Interviewer: How does a nanobody grip a site where hydrophobic side chains and exposed backbone lie beside a cluster of acidic residues? That is the problem on the bacterial twitching motility protein PilT.

The target: MKLLLDTHAFLWWITGSEHLSEPARAAIADGANEVYFSAASGWELAIKASLGRVVLPDALEEFMSEQLATNGFDVLPIHLRHALGVRGLPDLHRDPFDRILIAQAIAEGMSLVSGDPRITQYRADVLW

The starting nanobody, numbered sequentially rather than by an antibody scheme: EVQLVESGGGLVQAGDSLRLSCTASGRTRFIQGMAWFRQAPGKEREFVSVIIFKDGRTDYADSVRGRFSISADSAKNTVYLQMNSLKPEDTAVYYCAVLLVKLDPYLDDPGDYQHWGQGTQVTVSS

Modelled complex:
């Protein structure tokens, strides 16, 4: 199956965090699954780095390139249909990064890996 | 890939001081900070202190604030914990941990740290 990681799921995976659920960990570790990291999550990380309240490497692009390669994760770009698809989502949740990830997951037929219970209210397939 | 070696633990009397050190080696390029946690018998691992290398920002658990001091030599990937006015309740195994990334300001959750040392025992007798 195709998995789309939300930003926290990605970070919890690469750091070995116990916050990542066991079902999510098992699914990401399963070599039969294709795991995607969205450009939207990259954008979120870049914004948070500039705000100065987070801990991220100064060489963020190099760090990300190494982590994606090491983990065999594919990058999912933001296509216009993803961005426009946000308009069709119910107004249940205000985080624009979560909303674009949900729209991408629906458009691409991916399971969204997310521990946020508010995301299960959308029509996206959510794994946690 | 990252190895952490703690040192400086031991048996001391209440009111004494100890200094712990921890050195990270291996793939250290992306280490952003280092922390100390501790675990007493029968208790959960608890946050002690953290230092962020880039800006020197530190934080402490309330139970040690004013008594413990964290410092670092980031060029050597080494962190130190100066523990003054030690109390019997400070008795624990002290663990060093590294921080690679964190998206929020809350640095006290052991689940967010990526690599850990084997620990060094600190015993404070009354």
């Amino acid at each position: 199956m195709k998995l789309l990681l939300d930003t926290h799921a990605f970070l919890w995976w690469i750091t070995g965090s116990e916050h990542l659920s066991e079902p999510a960990r098992a699914a990401i570790a399963d070599g039969a699954n294709e795991v995607y990291f969205s450009a939207a999550s990259g954008w979120e990380l870049a914004i948070k780095a500039s705000l100065g309240r987070v801990v991220l490497p100064d060489a963020l692009e190099e760090f990300m390139s190494e982590q994606l390669a090491t983990n065999g994760f594919d990058v999912l770009p933001i296509h216009l249909r993803h961005a426009l698809g946000v308009r069709g989502l119910p107004d249940l949740h205000r985080d624009p990064f979560d909303r674009i990830l949900i729209a991408q997951a629906i458009a691409e037929g991916m399971s969204l890996v997310s521990g946020d219970p508010r995301i299960t209210q959308y029509r996206a397939d959510v794994l946690w | 890939e990252v190895q952490l070696v703690e040192s400086g633990g031991g048996l001391v009397q209440a009111g004494d001081s100890l200094r712990l050190s921890c050195t990270a080696s291996g793939r250290t390029r992306f280490i952003q900070g280092m922390a100390w946690f501790r675990q007493a018998p029968g208790k959960e691992r608890e946050f002690v202190s953290v230092i962020i290398f880039k800006d020197g920002r530190t934080d402490y658990a309330d139970s040690v604030r004013g008594r413990f001091s964290i410092s670092a030599d980031s060029a050597k990937n080494t962190v130190y914990l100066q523990m003054n006015s030690l109390k019997p309740e400070d008795t624990a195994v002290y663990y060093c941990a590294v921080l690679l990334v964190k998206l929020d300001p809350y640095l006290d959750d052991p689940g967010d740290y990526q690599h850990w040392g084997q620990g060094t025992q600190v015993t404070v007798s009354s």

Designer: It has to cover the greasy surface while satisfying the polar groups nearby. Every structure and binding effect here, however plausible, is computed rather than measured.

Interviewer: Each round mutates the incumbent, the best design so far. Binder V101, in CDR3, rests on target L56, P57 and F63. Is V101A a stronger or weaker candidate?

Designer: Neither; it is predicted to be equivalent, so the incumbent stays. Alanine only grazes target L11, T15, V55 and L56. A new backbone hydrogen bond from binder G111 to target E18 may offset the lost packing.

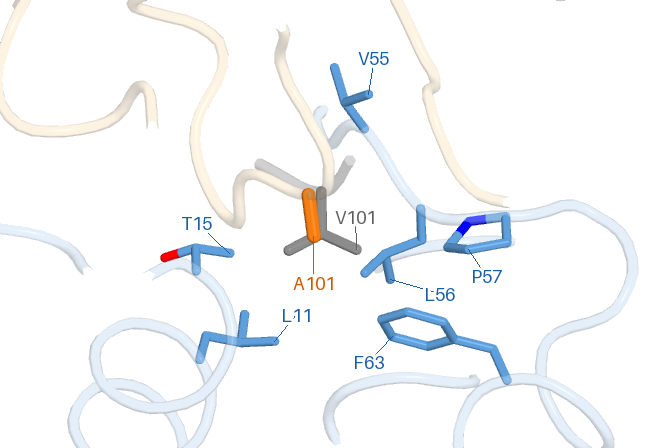
V101A, with the old side chain gray, the new one orange, and target L11, T15, V55, L56, P57 and F63 blue. The close-ups each come from a single predicted structure, whose polar contacts are dashed; a bond that most other predictions lack is treated as absent in the text.

Interviewer: D104, also in CDR3, brushes target R53. If I order D104P, should I expect better or worse binding?

Designer: Worse, by prediction, and no reliable pose emerges. Proline removes a backbone NH and restricts the loop, which may disturb its neighbors.

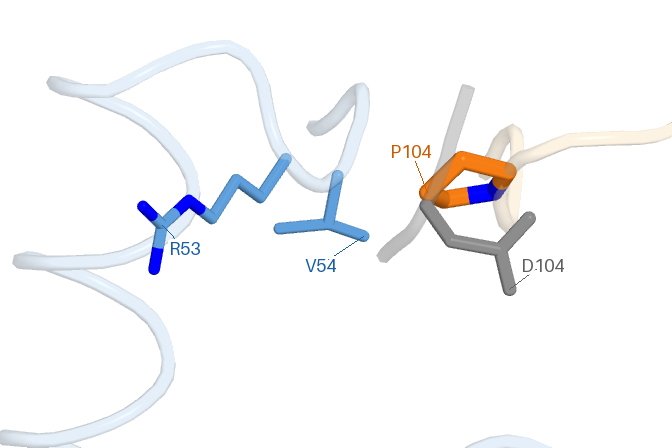
D104P beside target R53 and V54.

Interviewer: In CDR1, R29 forms a salt bridge with target E62, and Q32 lies against V55, L56 and P57. In CDR3, P110 has no steady contact and Q114 meets target T15. What's the verdict on R29Y/Q32M/P110N/Q114L?

Designer: Very unfavorable: much weaker predicted binding, with no trustworthy placement. Losing the salt bridge is a plausible cause, but these mutations can't be judged separately.

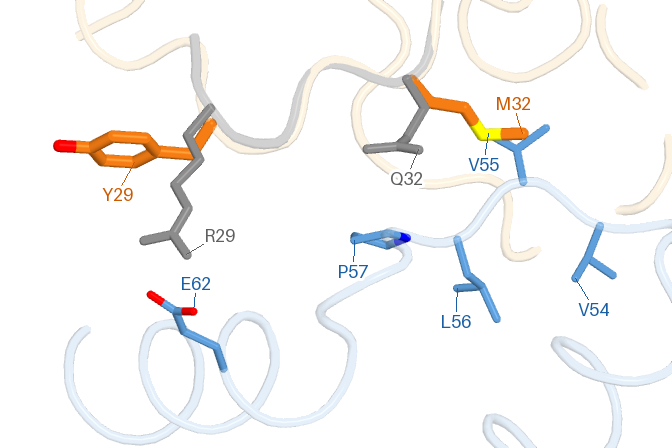
Q32M and R29Y laid onto the earlier pose, near target V54 to P57 and E62.

Interviewer: CDR3's L107 skims target V55. Which way does affinity move with L107Y?

Designer: Nowhere much, as modelled. Tyrosine also just skims V55, so its ring seems to add little. Binder I52 settles against V55, but the incumbent stands.

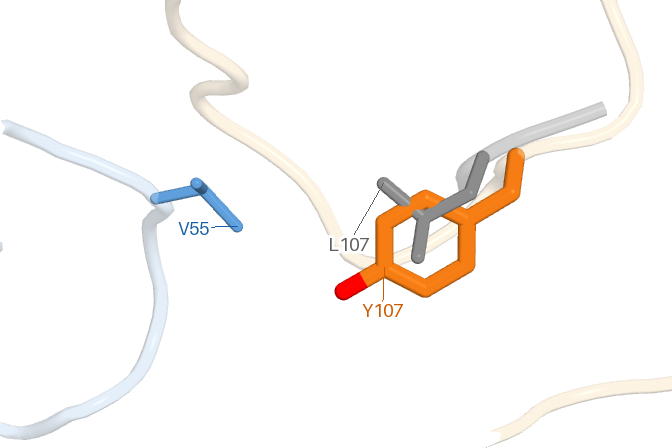
L107Y near target V55.

Interviewer: F30, in CDR1, nestles among target P57, E62, F63 and E66, while Q32 covers V55 to P57. CDR3's G111 lightly meets target S17 and E18, and D112 S17 and H19. Would F30Y/Q32Y/G111N/D112M compromise the hold?

Designer: Yes, the predicted hold weakens and the pose is uncertain. Larger CDR1 side chains might crowd the interface, though the CDR3 mutations could also be responsible.

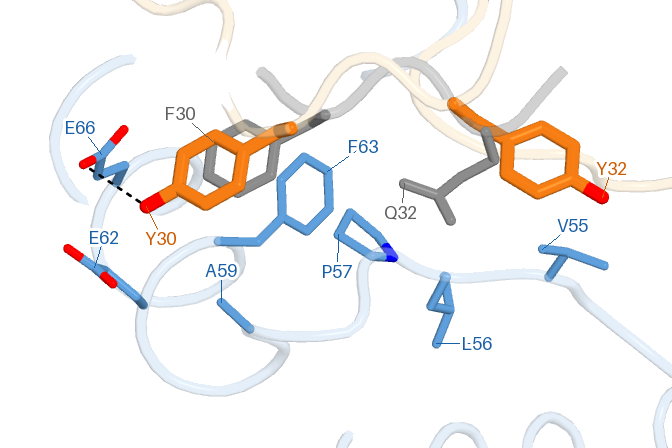
F30Y and Q32Y near target V55, L56, P57, A59, E62, F63 and E66.

Interviewer: CDR3's L99 leans on target V55. Does L99Q make a stronger or weaker candidate?

Designer: Weaker, the prediction suggests, with no dependable pose. A polar amide is probably a poor partner for valine, or a poor support for the loop.

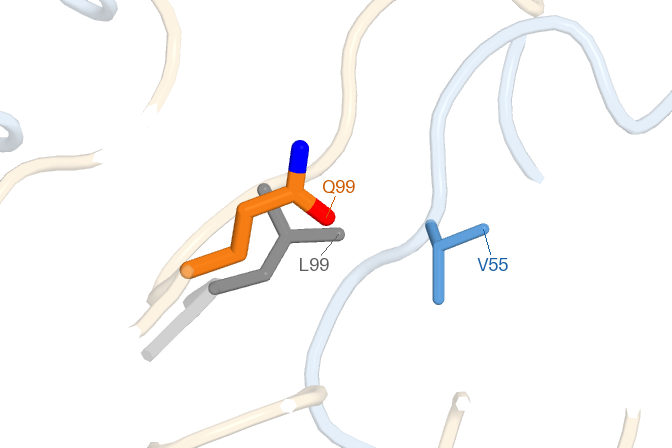
L99Q beside target V55.

Interviewer: Take Q32V/K102V/L103F/Y106D. Q32 still covers target V55 to P57. In CDR3, K102 packs against V55 and hydrogen-bonds to it backbone to backbone, L103 contacts target L11, L45, K48, V54 and L56, and Y106 has no steady partner. Is it worth ordering?

Designer: Predicted binding improves, and this becomes the incumbent. F103 lies against target H8, L11, W12 and V54. Both valines keep their predecessors' contacts, including the backbone bond, and D106 remains unengaged. Binder K54 loses its packing on target D58, as does L99 on V55. The aromatic ring and compact valines plausibly suit this largely hydrophobic surface, but no single mutation can take the credit.

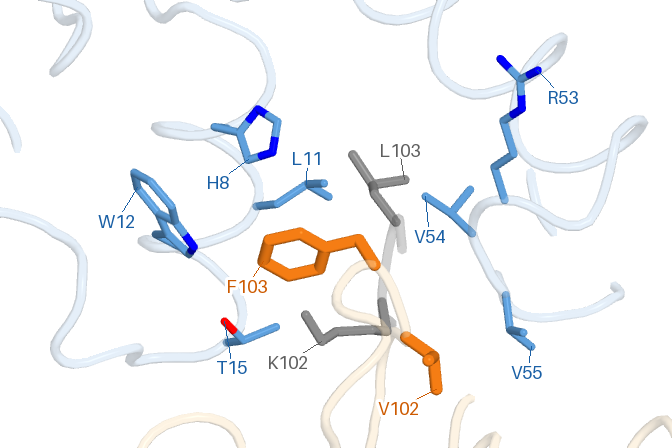
L103F and K102V with target H8, L11, W12, T15, R53, V54 and V55.

Interviewer: F30 sits among target P57, E62, F63 and E66. What's the verdict on F30W?

Designer: Unfavorable: weaker computed binding. The binder shifts, with tryptophan against target I14, T15, P57, F63 and Q67. Binder R29 gains a salt bridge to E66, but R27 loses its own, and K54 loses its bridge to D58. The larger ring apparently doesn't fit the original arrangement.

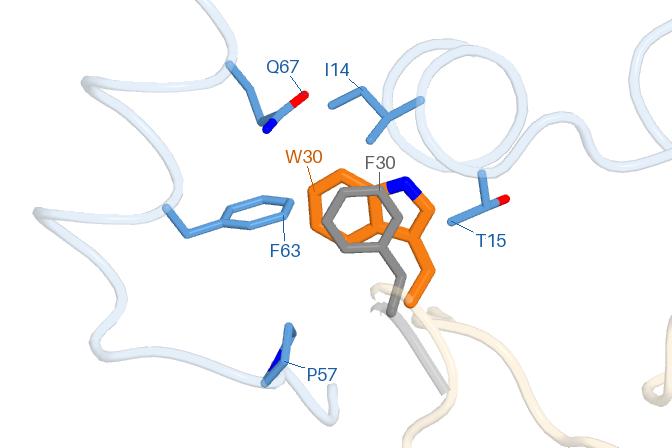
F30W with target I14, T15, P57, F63 and Q67, the old binder laid onto the new pose.

Interviewer: Q114 rests against target T15. Where does affinity go with Q114L alone?

Designer: Upward, as predicted, so it is carried forward. Leucine keeps the packing and adds a backbone-to-backbone hydrogen bond with T15, while binder G111 forms one with target E18. A nonpolar side chain may seat this stretch more snugly. Evidently a mutation from a losing combination can help on its own.

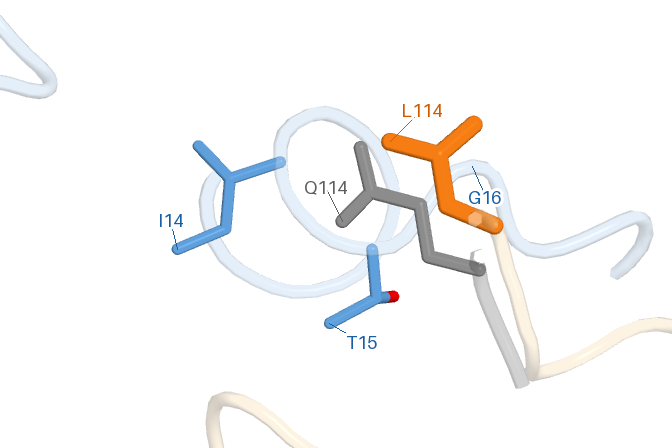
Q114L with target I14, T15 and G16.

Interviewer: Would L114W, replacing that leucine against T15, compromise the hold?

Designer: Unlikely; the modelled hold stays about the same, and leucine remains. Tryptophan still covers T15 but hydrogen-bonds to target I14's backbone instead. Nearby, binder L100 gains packing on I14, while D112 loses a hydrogen bond to target S17. The exchanges seem to cancel.

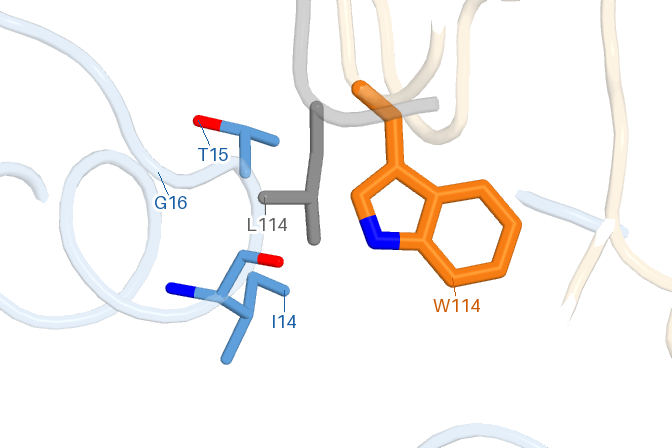
L114W with target I14, T15 and G16.

Interviewer: Binder R29 now bridges to target E62 and E66, F30 and F103 occupy their patches, and D112 hydrogen-bonds to S17. Is R29I/F30V/F103S/D112R stronger or weaker?

Designer: Far weaker in prediction, with no credible docking. It strips away salt bridges and aromatic packing and reverses a charge, and any of those could matter.

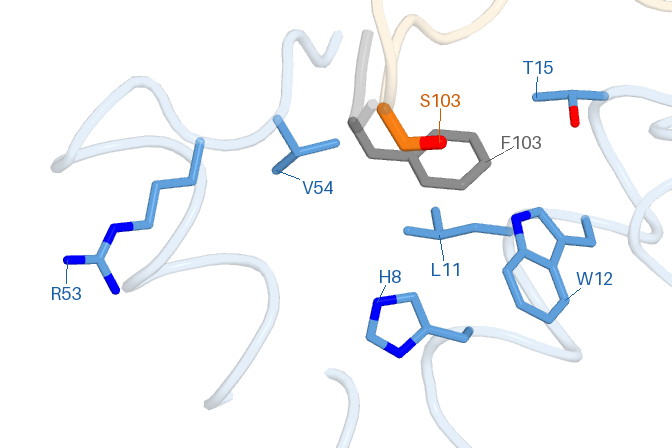
F103S with target H8, L11, W12, T15, R53 and V54.

Interviewer: CDR1's R27 pairs with target E66, and R29 with E62 and E66. CDR2's R57 grazes target V55, and CDR3's L100 contacts F63. Should I order R27S/R29I/R57Y/L100R?

Designer: Expect much worse binding; the prediction can't place it reliably. Removing the arginines that face the acidic helix is the likeliest explanation, though it isn't isolated.

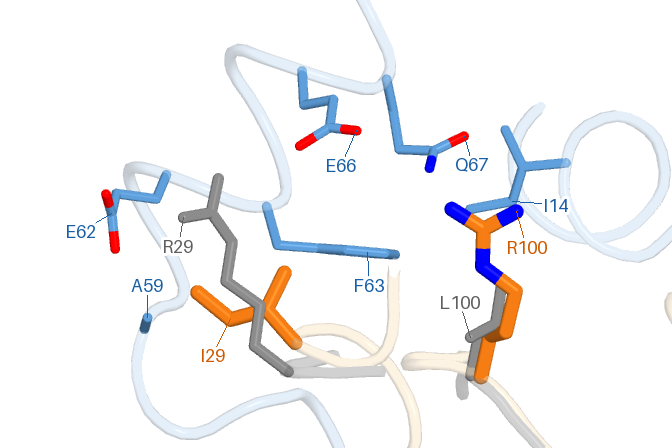
R29I and L100R laid onto the earlier pose, near target I14, A59, E62, F63, E66 and Q67.

Interviewer: And the verdict on L100E, at that same contact with target F63?

Designer: Favorable: stronger predicted binding, giving a new incumbent. Glutamate still packs against F63, presumably through its methylene groups, while binder G111 loses its backbone bond to target E18. These contacts don't explain the gain.

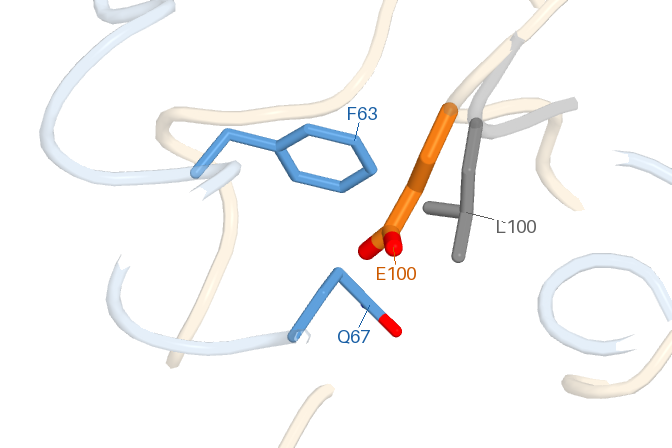
L100E with target F63 and Q67.

Interviewer: R29 lies against target E62 and bridges to both E62 and E66. Which way does affinity move with R29F?

Designer: Sharply downward in the prediction, and no convincing pose remains. Phenylalanine can't pair with carboxylates. This isolated mutation suggests the positive charge matters, consistent with the large losses whenever R29 is replaced.

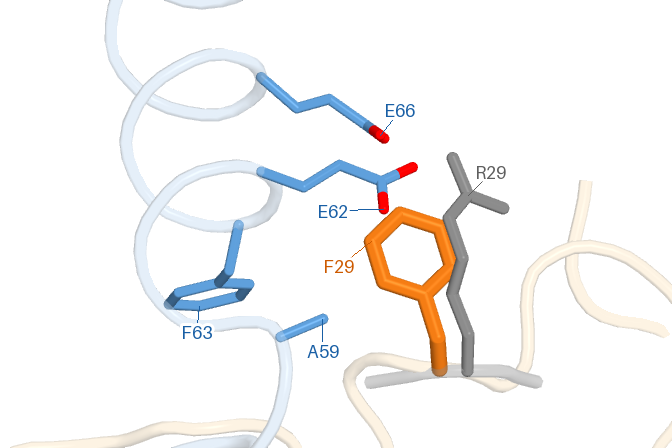
R29F laid onto the earlier pose, near target A59, E62, F63 and E66.

Interviewer: F30 contacts target P57, E62 and F63. Would F30Y by itself compromise the hold?

Designer: Yes, severely, as modelled. The pose shifts, with tyrosine against target I14, F63 and Q67 and hydrogen-bonded to Q67. Binder R27 loses its salt bridge to E66, and R29 its packing on E62. As with tryptophan, a slightly different ring seems to pull CDR1 out of register, and the new bond doesn't compensate.

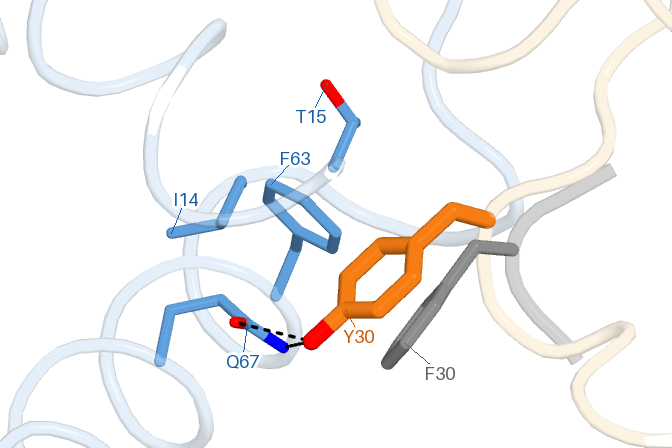
F30Y with target I14, T15, F63 and Q67, the old binder laid onto the new pose.

Interviewer: Which design comes out best overall?

Designer: The one carrying Q32V/L100E/K102V/L103F/Y106D/Q114L. It has a confidently modelled interface and far better predicted binding than the start.

Its sequence: EVQLVESGGGLVQAGDSLRLSCTASGRTRFIVGMAWFRQAPGKEREFVSVIIFKDGRTDYADSVRGRFSISADSAKNTVYLQMNSLKPEDTAVYYCAVLEVVFDPDLDDPGDYLHWGQGTQVTVSS

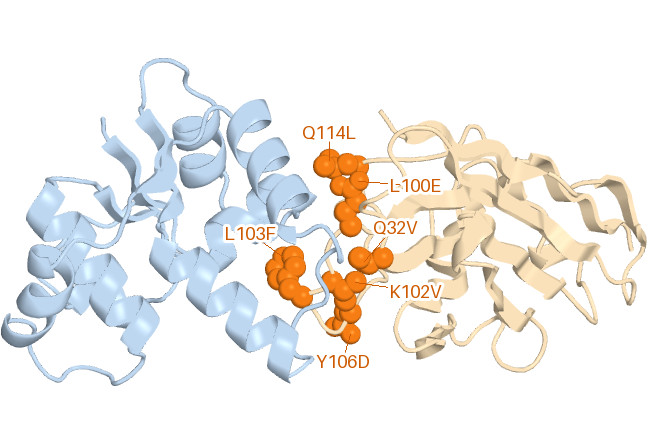
The final complex, with the target pale blue, the binder pale orange and the mutated side chains as orange spheres.

Interviewer: So what does this target want from a binder?

Designer: The predictions favor arginines at binder 27 and 29 facing target E62 and E66, with phenylalanine at 30 against P57 and F63. They favor valines at 32 and 102 along target V55, keeping the backbone bond from 102, and phenylalanine at 103 against H8, L11, W12 and V54, though those choices are supported only as a group. Leucine or tryptophan at 114 suits target T15, and glutamate beats leucine at 100 for unclear reasons. Binder 101 tolerates alanine, and 107 tyrosine. The predictions warn against removing the charge at 29, enlarging the ring at 30, or placing glutamine at 99 or proline at 104.